Client: What chemical problem does this site on the Pseudomonas DUF7716 domain-containing protein pose?

Consultant: It is strongly acidic, with aspartates and glutamates scattered among tyrosines, leucines and isoleucines. A binder has to cover the nonpolar patches without leaving charged groups stripped of water and unpaired.

Client: The target sequence is: MMKSIAIEKPIVMADLIDSLKSGSGIIDDLCLYTDEEIEIITPETICYLDRYPEIVNDEEVHSDFVNSNELELLYYGQQFKDVLTNVYKQKETANIDVVVQALNYYLDNDDFFDIV

The starting nanobody is: QGQLVESGGGLVQPGGSLRLSCADAGSTFSKHDMGWYRQAPGKERELVARINKRGVAKYADFVKGRFTISRDNAKSTLYLQMNSLKPEDTAMYYCAKIFYYSPYDEYLIWGQGTRVTVSA

The two are predicted to dock like this:
């Protein structure tokens, strides 16, 4: 797998989605974090990528970067990838607004969005 | 020693109700999916209900509208309202906090359990 997406750097949600659609980025072994708890994701949402937390003595241990910056976990990378895969399987030409709608739907419903 | 402490179990007659509570002494309750599981003697532990960090619930088929999972993030407490109880609901009930530590693996932290007995 090719490691092309920078971790622990700010990235705009729309740019992240575009990078993953273009095919060389891998996110399923990473998590998405934000500066604060997000109710609604937008194409302009700023996020950070970092590794999955570790479990040490029944405690979740995030990276030093996540802890030092008090970041909030927004999405597990595998779930993020699964949402994108589902959207594009339904409509290969889905635009950013539809993809973001699907991402919010998954967080709110724990299910995949059906494009009508 | 555990972060999760269940309460509210007991003996109840068929058709009765119980409300289970699970207090999370940890600092991250609001950031995790939570669940209720049960284990009858001699059986595998099975999912009863799961609720994500945004409050969206999913239920096992056997629940059929009889149970309601909920969470109060301000009190770090998970609830299971159980109505129309049946003898087959007799089991030890466990609260779980759910961690995803890899793309394909989850890790559950369990409470000690609270016993529910449904009999005449």
């Amino acid at each position: 797998m090719m490691k092309s997406i920078a971790i622990e750097k700010p990235i705009v949600m729309a740019d992240l989605i575009d990078s993953l659609k273009s095919g060389s980025g891998i996110i399923d072994d990473l998590c998405l974090y934000t500066d604060e708890e997000i109710e609604i994701i937008t194409p302009e949402t700023i996020c950070y990528l970092d590794r999955y937390p570790e479990i040490v003595n029944d405690e979740e241990v995030h990276s030093d970067f996540v802890n030092s910056n008090e970041l909030e976990l927004l999405y597990y990378g595998q779930q993020f990838k699964d949402v994108l895969t589902n959207v594009y399987k339904q409509k290969e030409t889905a635009n950013i607004d539809v993809v973001v709608q699907a991402l919010n739907y998954y967080l709110d419903n724990d299910d995949f969005f059906d494009i009508v | 020693q555990g972060q999760l402490v269940e309460s509210g179990g007991g003996l109840v007659q068929p058709g009765g109700s119980l409300r289970l509570s699970c207090a999370d002494a940890g600092s991250t309750f609001s950031k995790h999916d939570m669940g209720w599981y049960r284990q009858a003697p001699g059986k595998e532990r099975e999912l009863v209900a799961r609720i994500n960090k945004r409050g969206v619930a999913k239920y096992a088929d056997f629940v059929k509208g009889r149970f309601t999972i909920s969470r109060d993030n301000a009190k770090s407490t998970l609830y299971l309202q159980m109505n129309s109880l049946k003898p087959e609901d007799t089991a030890m009930y466990y609260c779980a906090k759910i961690f995803y530590y890899s793309p394909y693996d989850e890790y559950l932290i369990w409470g000690q359990g609270t016993r529910v007995t449904v009999s005449a």

Consultant: Numbering runs sequentially along each chain, not by an antibody scheme. Every verdict on binding comes from a prediction, and the structures too are computed rather than measured. Each mutant is compared with the current lead, initially this nanobody.

Client: Binder R54, in CDR2, forms a salt bridge with target D108, rests against L107 and hydrogen-bonds to the backbone of I38 and E39. If we change R to G at position 54, do we lose affinity?

Consultant: Yes, predicted affinity falls. No reliable bound structure emerges. Glycine has no side chain, so it presumably gives up all those links.

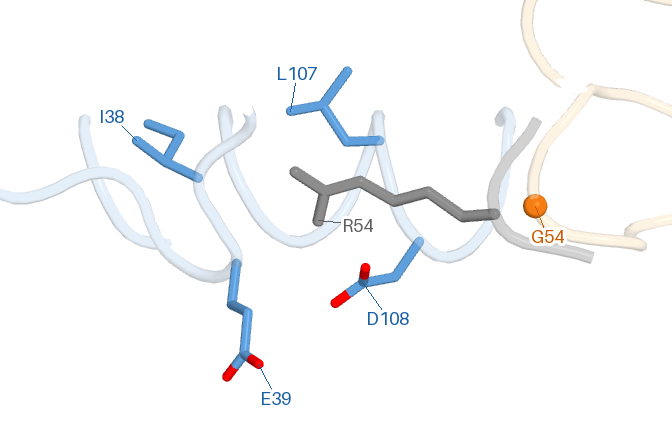
R to G at position 54, with the old side chain in gray, the new residue in orange, and target I38, E39, L107 and D108 in blue. Each close-up shows one of several predicted models, with close polar atoms joined by dashes; a bond that most other predictions lack is treated as absent in the text.

Client: Binder Y107, in CDR3, lies against target I55 and D58 and hydrogen-bonds to the latter. Does Y to P at position 107 tend to improve or spoil binding?

Consultant: It tends to spoil predicted binding, and the mutant cannot be placed with confidence. Proline lacks the aromatic ring and hydroxyl, and may also bend the loop.

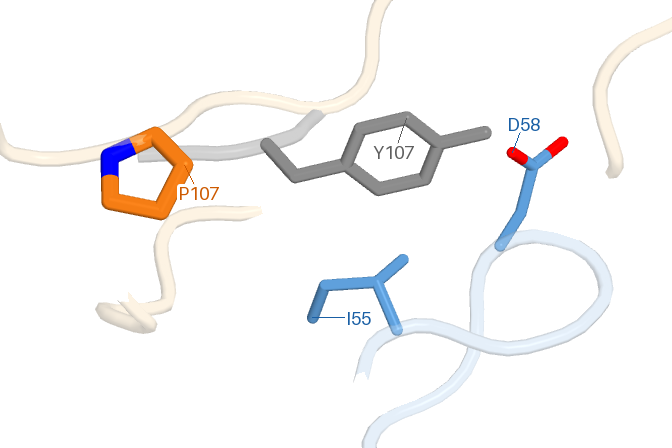
Y to P at position 107, with target I55 and D58.

Client: Binder K53, in CDR2, hydrogen-bonds to the backbone of target L73. Does K to R at position 53 leave affinity intact?

Consultant: Yes, predicted affinity is about the same, so the current lead keeps lysine. Arginine bonds to the backbone of target L73 and L74 and leans on L73, while binder H32 gains packing against target E60. Either long, positive donor seems adequate.

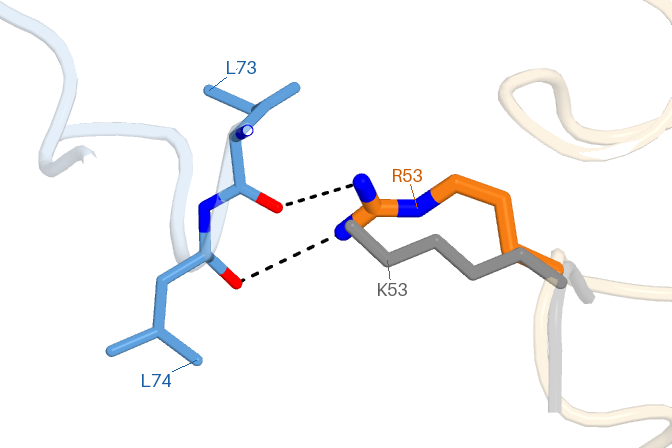
K to R at position 53, with target L73 and L74.

Client: What is the net effect of R to N at position 54, replacing the arginine paired with target D108?

Consultant: A net loss in predicted binding, with no dependable pose. Asparagine can donate hydrogen bonds, but it is uncharged and probably too short to span the arginine's partners.

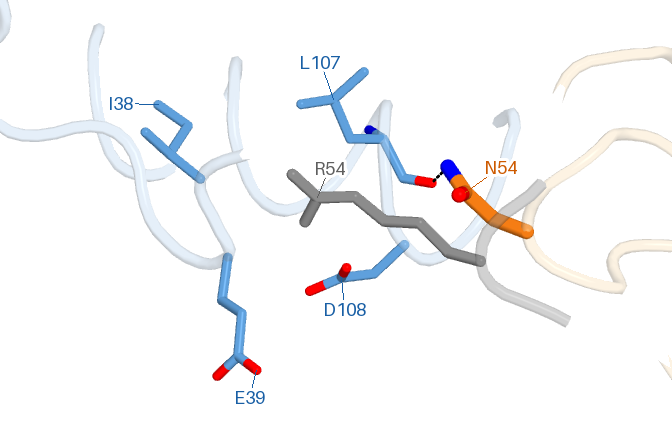
R to N at position 54, with target I38, E39, L107 and D108.

Client: That arginine also touches target L107. Is R to Y at position 54 enhancing, neutral or detrimental?

Consultant: Detrimental in the prediction, and the bound arrangement is uncertain. Bulk and a hydroxyl apparently cannot replace a positive group that donates several hydrogen bonds.

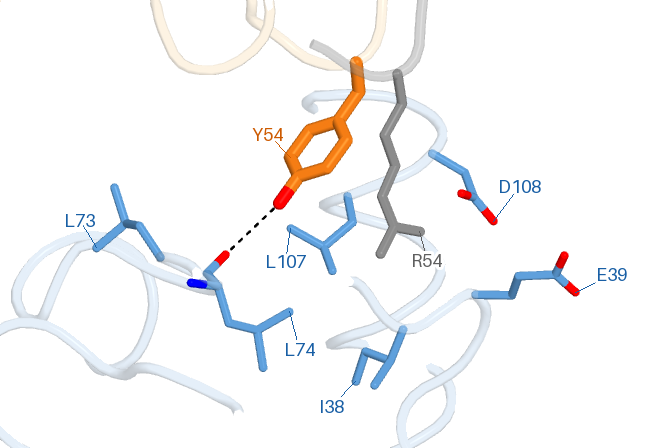
R to Y at position 54, with target I38, E39, L73, L74, L107 and D108.

Client: With K to L at position 53, where lysine bonds to the backbone of target L73, does the mutant bind more tightly or more loosely?

Consultant: More loosely, by prediction, with no trustworthy structure to inspect. Since arginine is tolerated, leucine's likely shortcoming is that its side chain has neither a charge nor a donor.

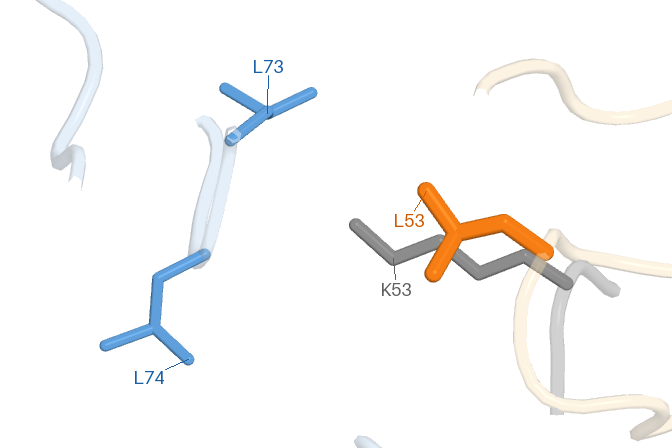
K to L at position 53, with target L73 and L74.

Client: If we change Y to R at position 107, where tyrosine meets target I55 and D58, do we lose affinity?

Consultant: Yes, computed affinity falls, and no convincing pose appears. A positive charge near target D58 seems insufficient, perhaps because the flat ring matters too.

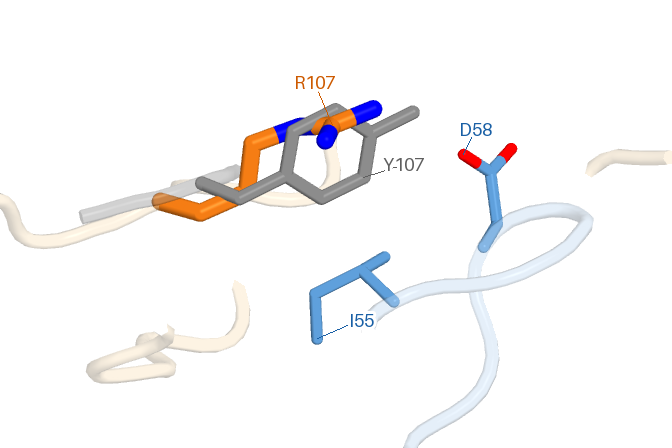
Y to R at position 107, with target I55 and D58.

Client: Does Y to D at position 107, replacing the hydrogen-bond partner of target D58, improve or spoil binding?

Consultant: It is predicted to spoil it. The contacts are unresolved, but aspartate would plausibly repel target D58 and cover little of I55.

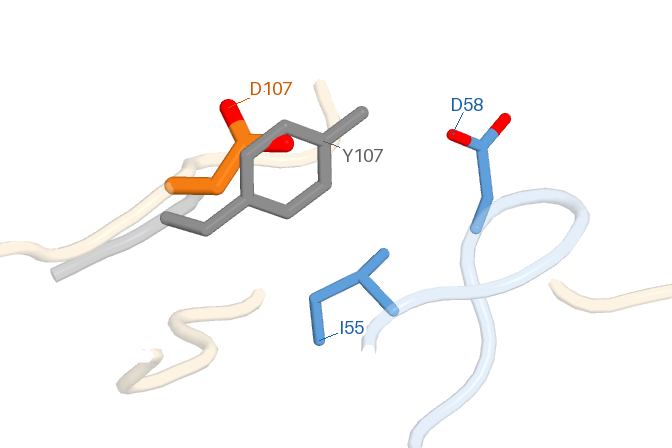
Y to D at position 107, with target I55 and D58.

Client: The same tyrosine covers the target's nonpolar I55. Does Y to I at position 107 leave affinity intact?

Consultant: No, predicted affinity drops, again without a reliable pose. Hydrophobicity alone appears inadequate. The starting nanobody remains the current lead.

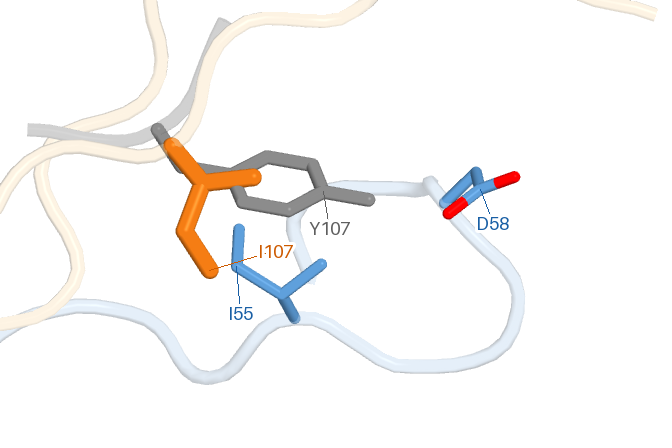
Y to I at position 107, with target I55 and D58.

Client: Binder Y104, in CDR3, only grazes target D28. What is the net effect of Y to A at position 104?

Consultant: Essentially none on predicted binding, so tyrosine stays. Alanine makes no consistent target contact, while binder H32 gains packing against target E60. In this version of the loop, the ring seems to contribute little.

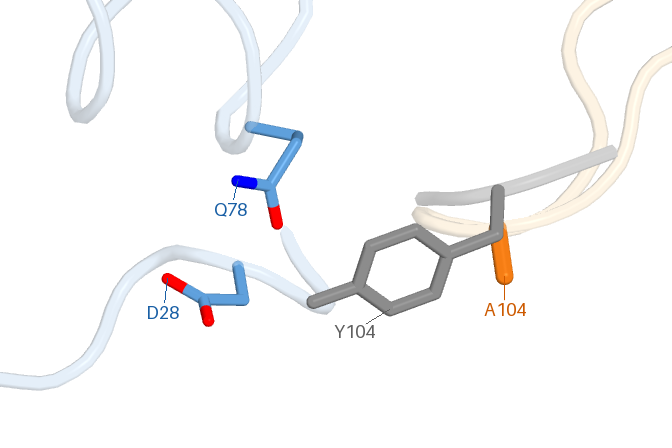
Y to A at position 104, with target D28 and Q78.

Client: Binder S102, also in CDR3, just brushes target Y52. How would you classify S to P at position 102: enhancing, neutral or detrimental?

Consultant: Strongly enhancing in the prediction, and this mutant becomes the current lead. Proline nestles against target D29 and Y52. Binder Y104 gains a backbone hydrogen bond to target Y52, and binder H32 and F99 gain packing against target E60 and D58, respectively. In exchange, binder K58 loses its salt bridge to target D110, and binder P103 leaves target D28 and Y52. Proline probably supplies a nonpolar surface while stiffening CDR3 in a shape that fits.

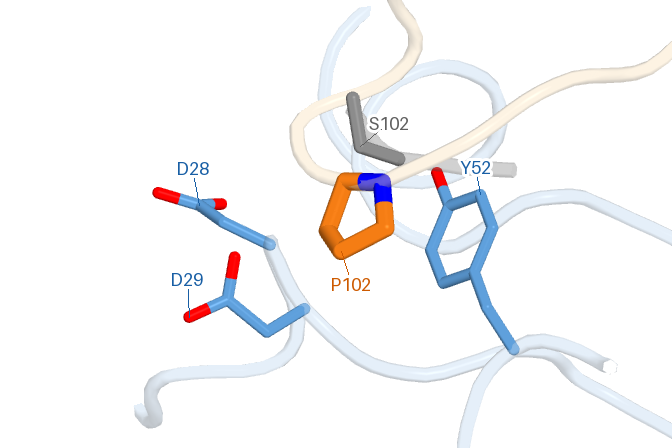
S to P at position 102, with target D28, D29 and Y52.

Client: In this lead, binder Y107 touches target I55 and hydrogen-bonds to D58. Does Y to I at position 107 now make binding tighter or looser?

Consultant: Looser, as modelled. Isoleucine scarcely reaches target I55 and cannot bond to D58. Binder Y104 also loses its hydrogen bonds to target Y52 and Q79 and its packing against Y76, although binder N52 gains a bond to the backbone of target L107. The tyrosine may therefore support the surrounding loop too.

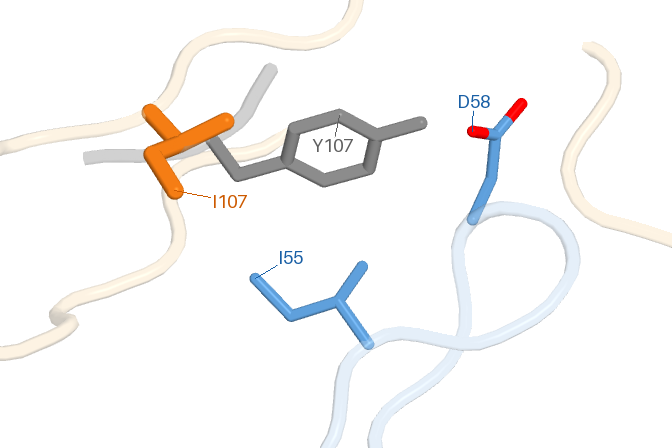
Y to I at position 107, with target I55 and D58.

Client: Binder F99, in CDR3, sits against target I55, D58, E59 and E60. If we change F to M at position 99, do we lose affinity?

Consultant: No, we gain predicted affinity, and M99 joins P102 in the current lead. Methionine touches the same residues, so the contacts do not explain the gain. Its flexible chain may simply fit this surface more comfortably.

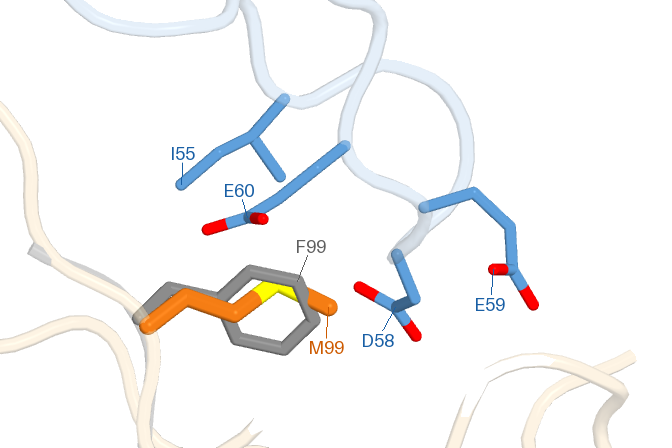
F to M at position 99, with target I55, D58, E59 and E60.

Client: Binder Y104 now lies against target Y76, Q78 and Q79, with a hydrogen bond to Q79 and a backbone hydrogen bond to Y52. Does Y to G at position 104 tend to improve or spoil binding?

Consultant: It tends to spoil modelled binding. Glycine keeps only a glancing contact with target Q78. Binder N52 bonds to the backbone of target L107 and binder R54 gains packing against target E39, without making up the loss. Alanine is tolerated in the starting nanobody, so the ring seems to matter once the loop brings it against the target.

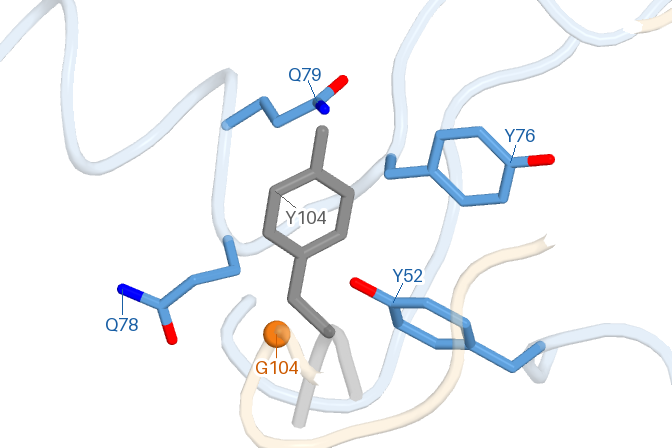
Y to G at position 104, with target Y52, Y76, Q78 and Q79.

Client: With M99 in the binder, Y107 still meets target I55 and bonds to D58. Does Y to I at position 107 leave affinity intact here?

Consultant: No, predicted affinity drops sharply. Isoleucine does rest on target I55, but the bond to D58 is gone. Binder M99 also loses contact with target D58, and binder Y104 loses its backbone bond to target Y52. Covering target I55 is apparently only part of the tyrosine's job.

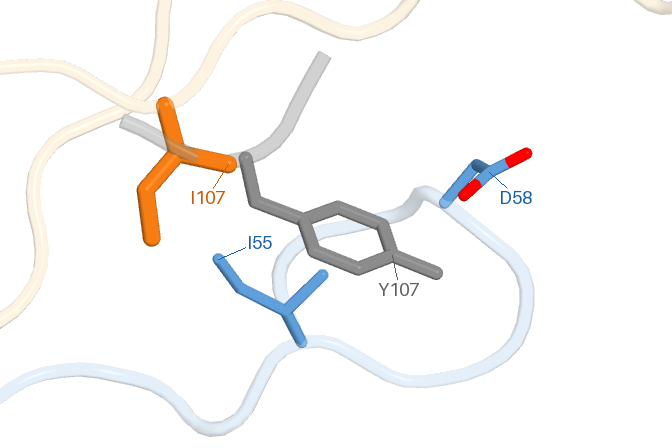
Y to I at position 107, with target I55 and D58.

Client: What is the net effect of Y to D at position 104, replacing the ring that spans target Y76, Q78 and Q79?

Consultant: A large net loss in predicted binding. Aspartate retains only the packing against target Q78, though binder N52 gains its bond to the backbone of target L107. The likely costs are lost aromatic surface and an added negative charge facing an acidic target.

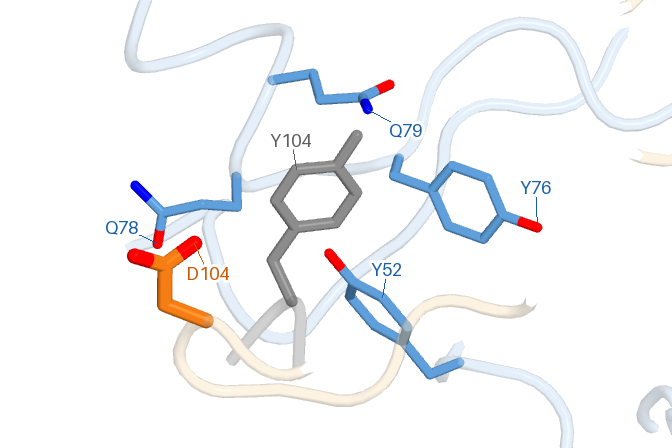
Y to D at position 104, with target Y52, Y76, Q78 and Q79.

Client: Binder P102 rests against target D29 and Y52. Is P to M at position 102 enhancing, neutral or detrimental?

Consultant: Strongly detrimental, as computed. Methionine only skims target Y52. Binder Y104 loses its backbone bond to target Y52 and its contact with Y76, and binder M99 leaves target D58. A new salt bridge from binder R50 to target D110 and renewed packing of binder P103 against target Y52 do not compensate. With serine also inferior, proline's backbone constraint probably matters more than nonpolar character alone.

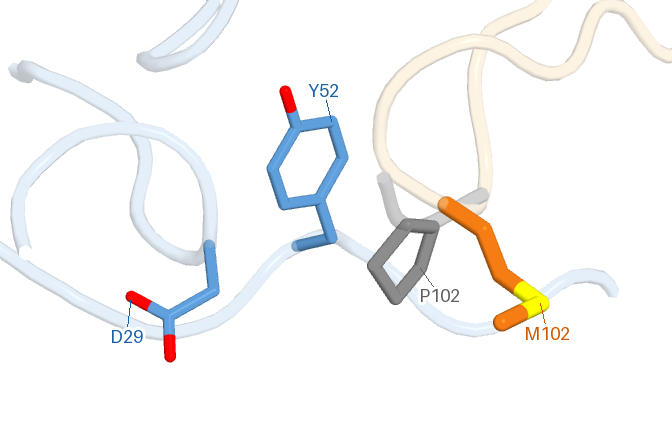
P to M at position 102, with target D29 and Y52.

Client: With Y to V at position 107, replacing the partner of target I55 and D58, is binding tighter or looser than in the current lead?

Consultant: It is expected to be far looser, and no credible pose emerges. Valine presumably shares isoleucine's lack of a ring and hydroxyl as a handicap, with even less reach.

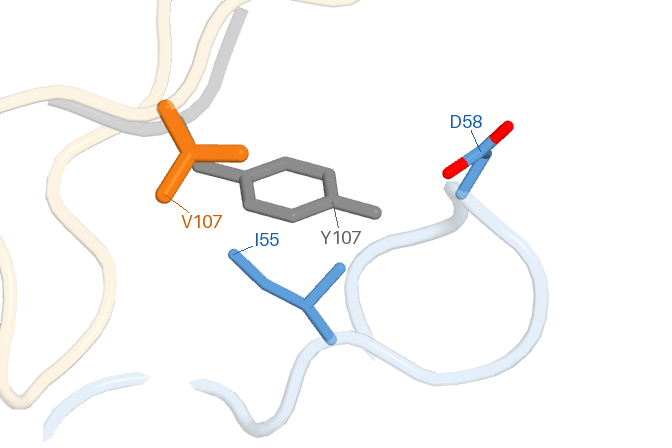
Y to V at position 107, laid onto the earlier design's pose, with target I55 and D58.

Client: Binder V56, in CDR2, contacts target D108, N109 and D110. If we change V to A at position 56, do we lose affinity?

Consultant: No, predicted affinity rises, and this mutant becomes the current lead. Alanine still touches target N109 and D110 but not D108, and binder N52 gains a hydrogen bond to the backbone of target L107. A smaller side chain may let CDR2 settle against this polar stretch. That bond also appears in mutants predicted to be weaker, so it is no guarantee of improvement.

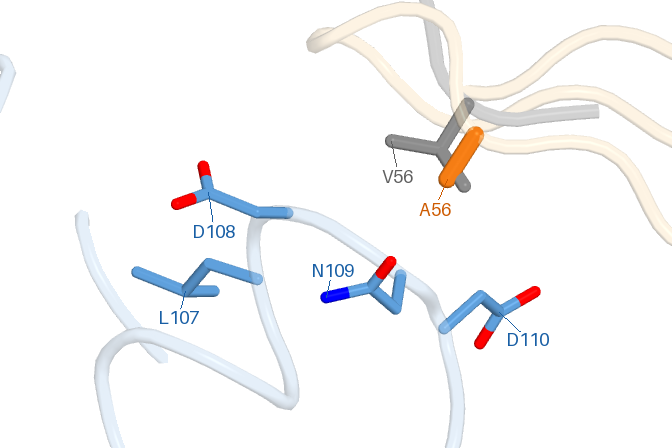
V to A at position 56, with target L107, D108, N109 and D110.

Client: Which design ranks best overall?

Consultant: The one combining S to P at position 102, F to M at position 99 and V to A at position 56. Its predicted binding is far better than the starting nanobody's, and its interface is modelled with confidence. Its sequence is: QGQLVESGGGLVQPGGSLRLSCADAGSTFSKHDMGWYRQAPGKERELVARINKRGAAKYADFVKGRFTISRDNAKSTLYLQMNSLKPEDTAMYYCAKIMYYPPYDEYLIWGQGTRVTVSA

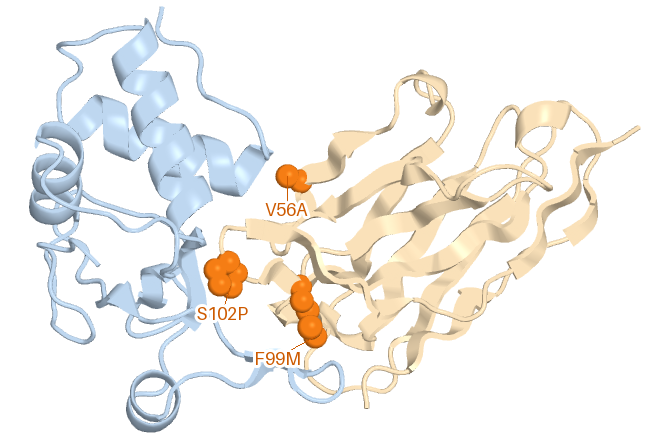
The whole final complex, with the target in pale blue, the binder in pale orange and the side chains that differ from the start as orange spheres.

Client: What does this target want from a binder?

Consultant: In CDR2, the predictions favor long, positive hydrogen-bond donors: arginine at 54, linking target D108 to the backbone of I38 and E39, and lysine or arginine at 53 for the backbone of target L73. At binder position 56 they prefer a small alanine to valine.

In CDR3, they favor proline at 102 against target D29 and Y52, methionine at 99 along target I55 and D58 to E60, and two tyrosines. Binder Y107 covers target I55 while bonding to D58, and binder Y104, with the proline in place, spreads across target Y76, Q78 and Q79.

They argue against uncharged replacements at binder positions 53 and 54, a flexible residue at 102, glycine or aspartate at 104, and trading the tyrosine at 107 for a side chain that offers only charge or only nonpolar bulk.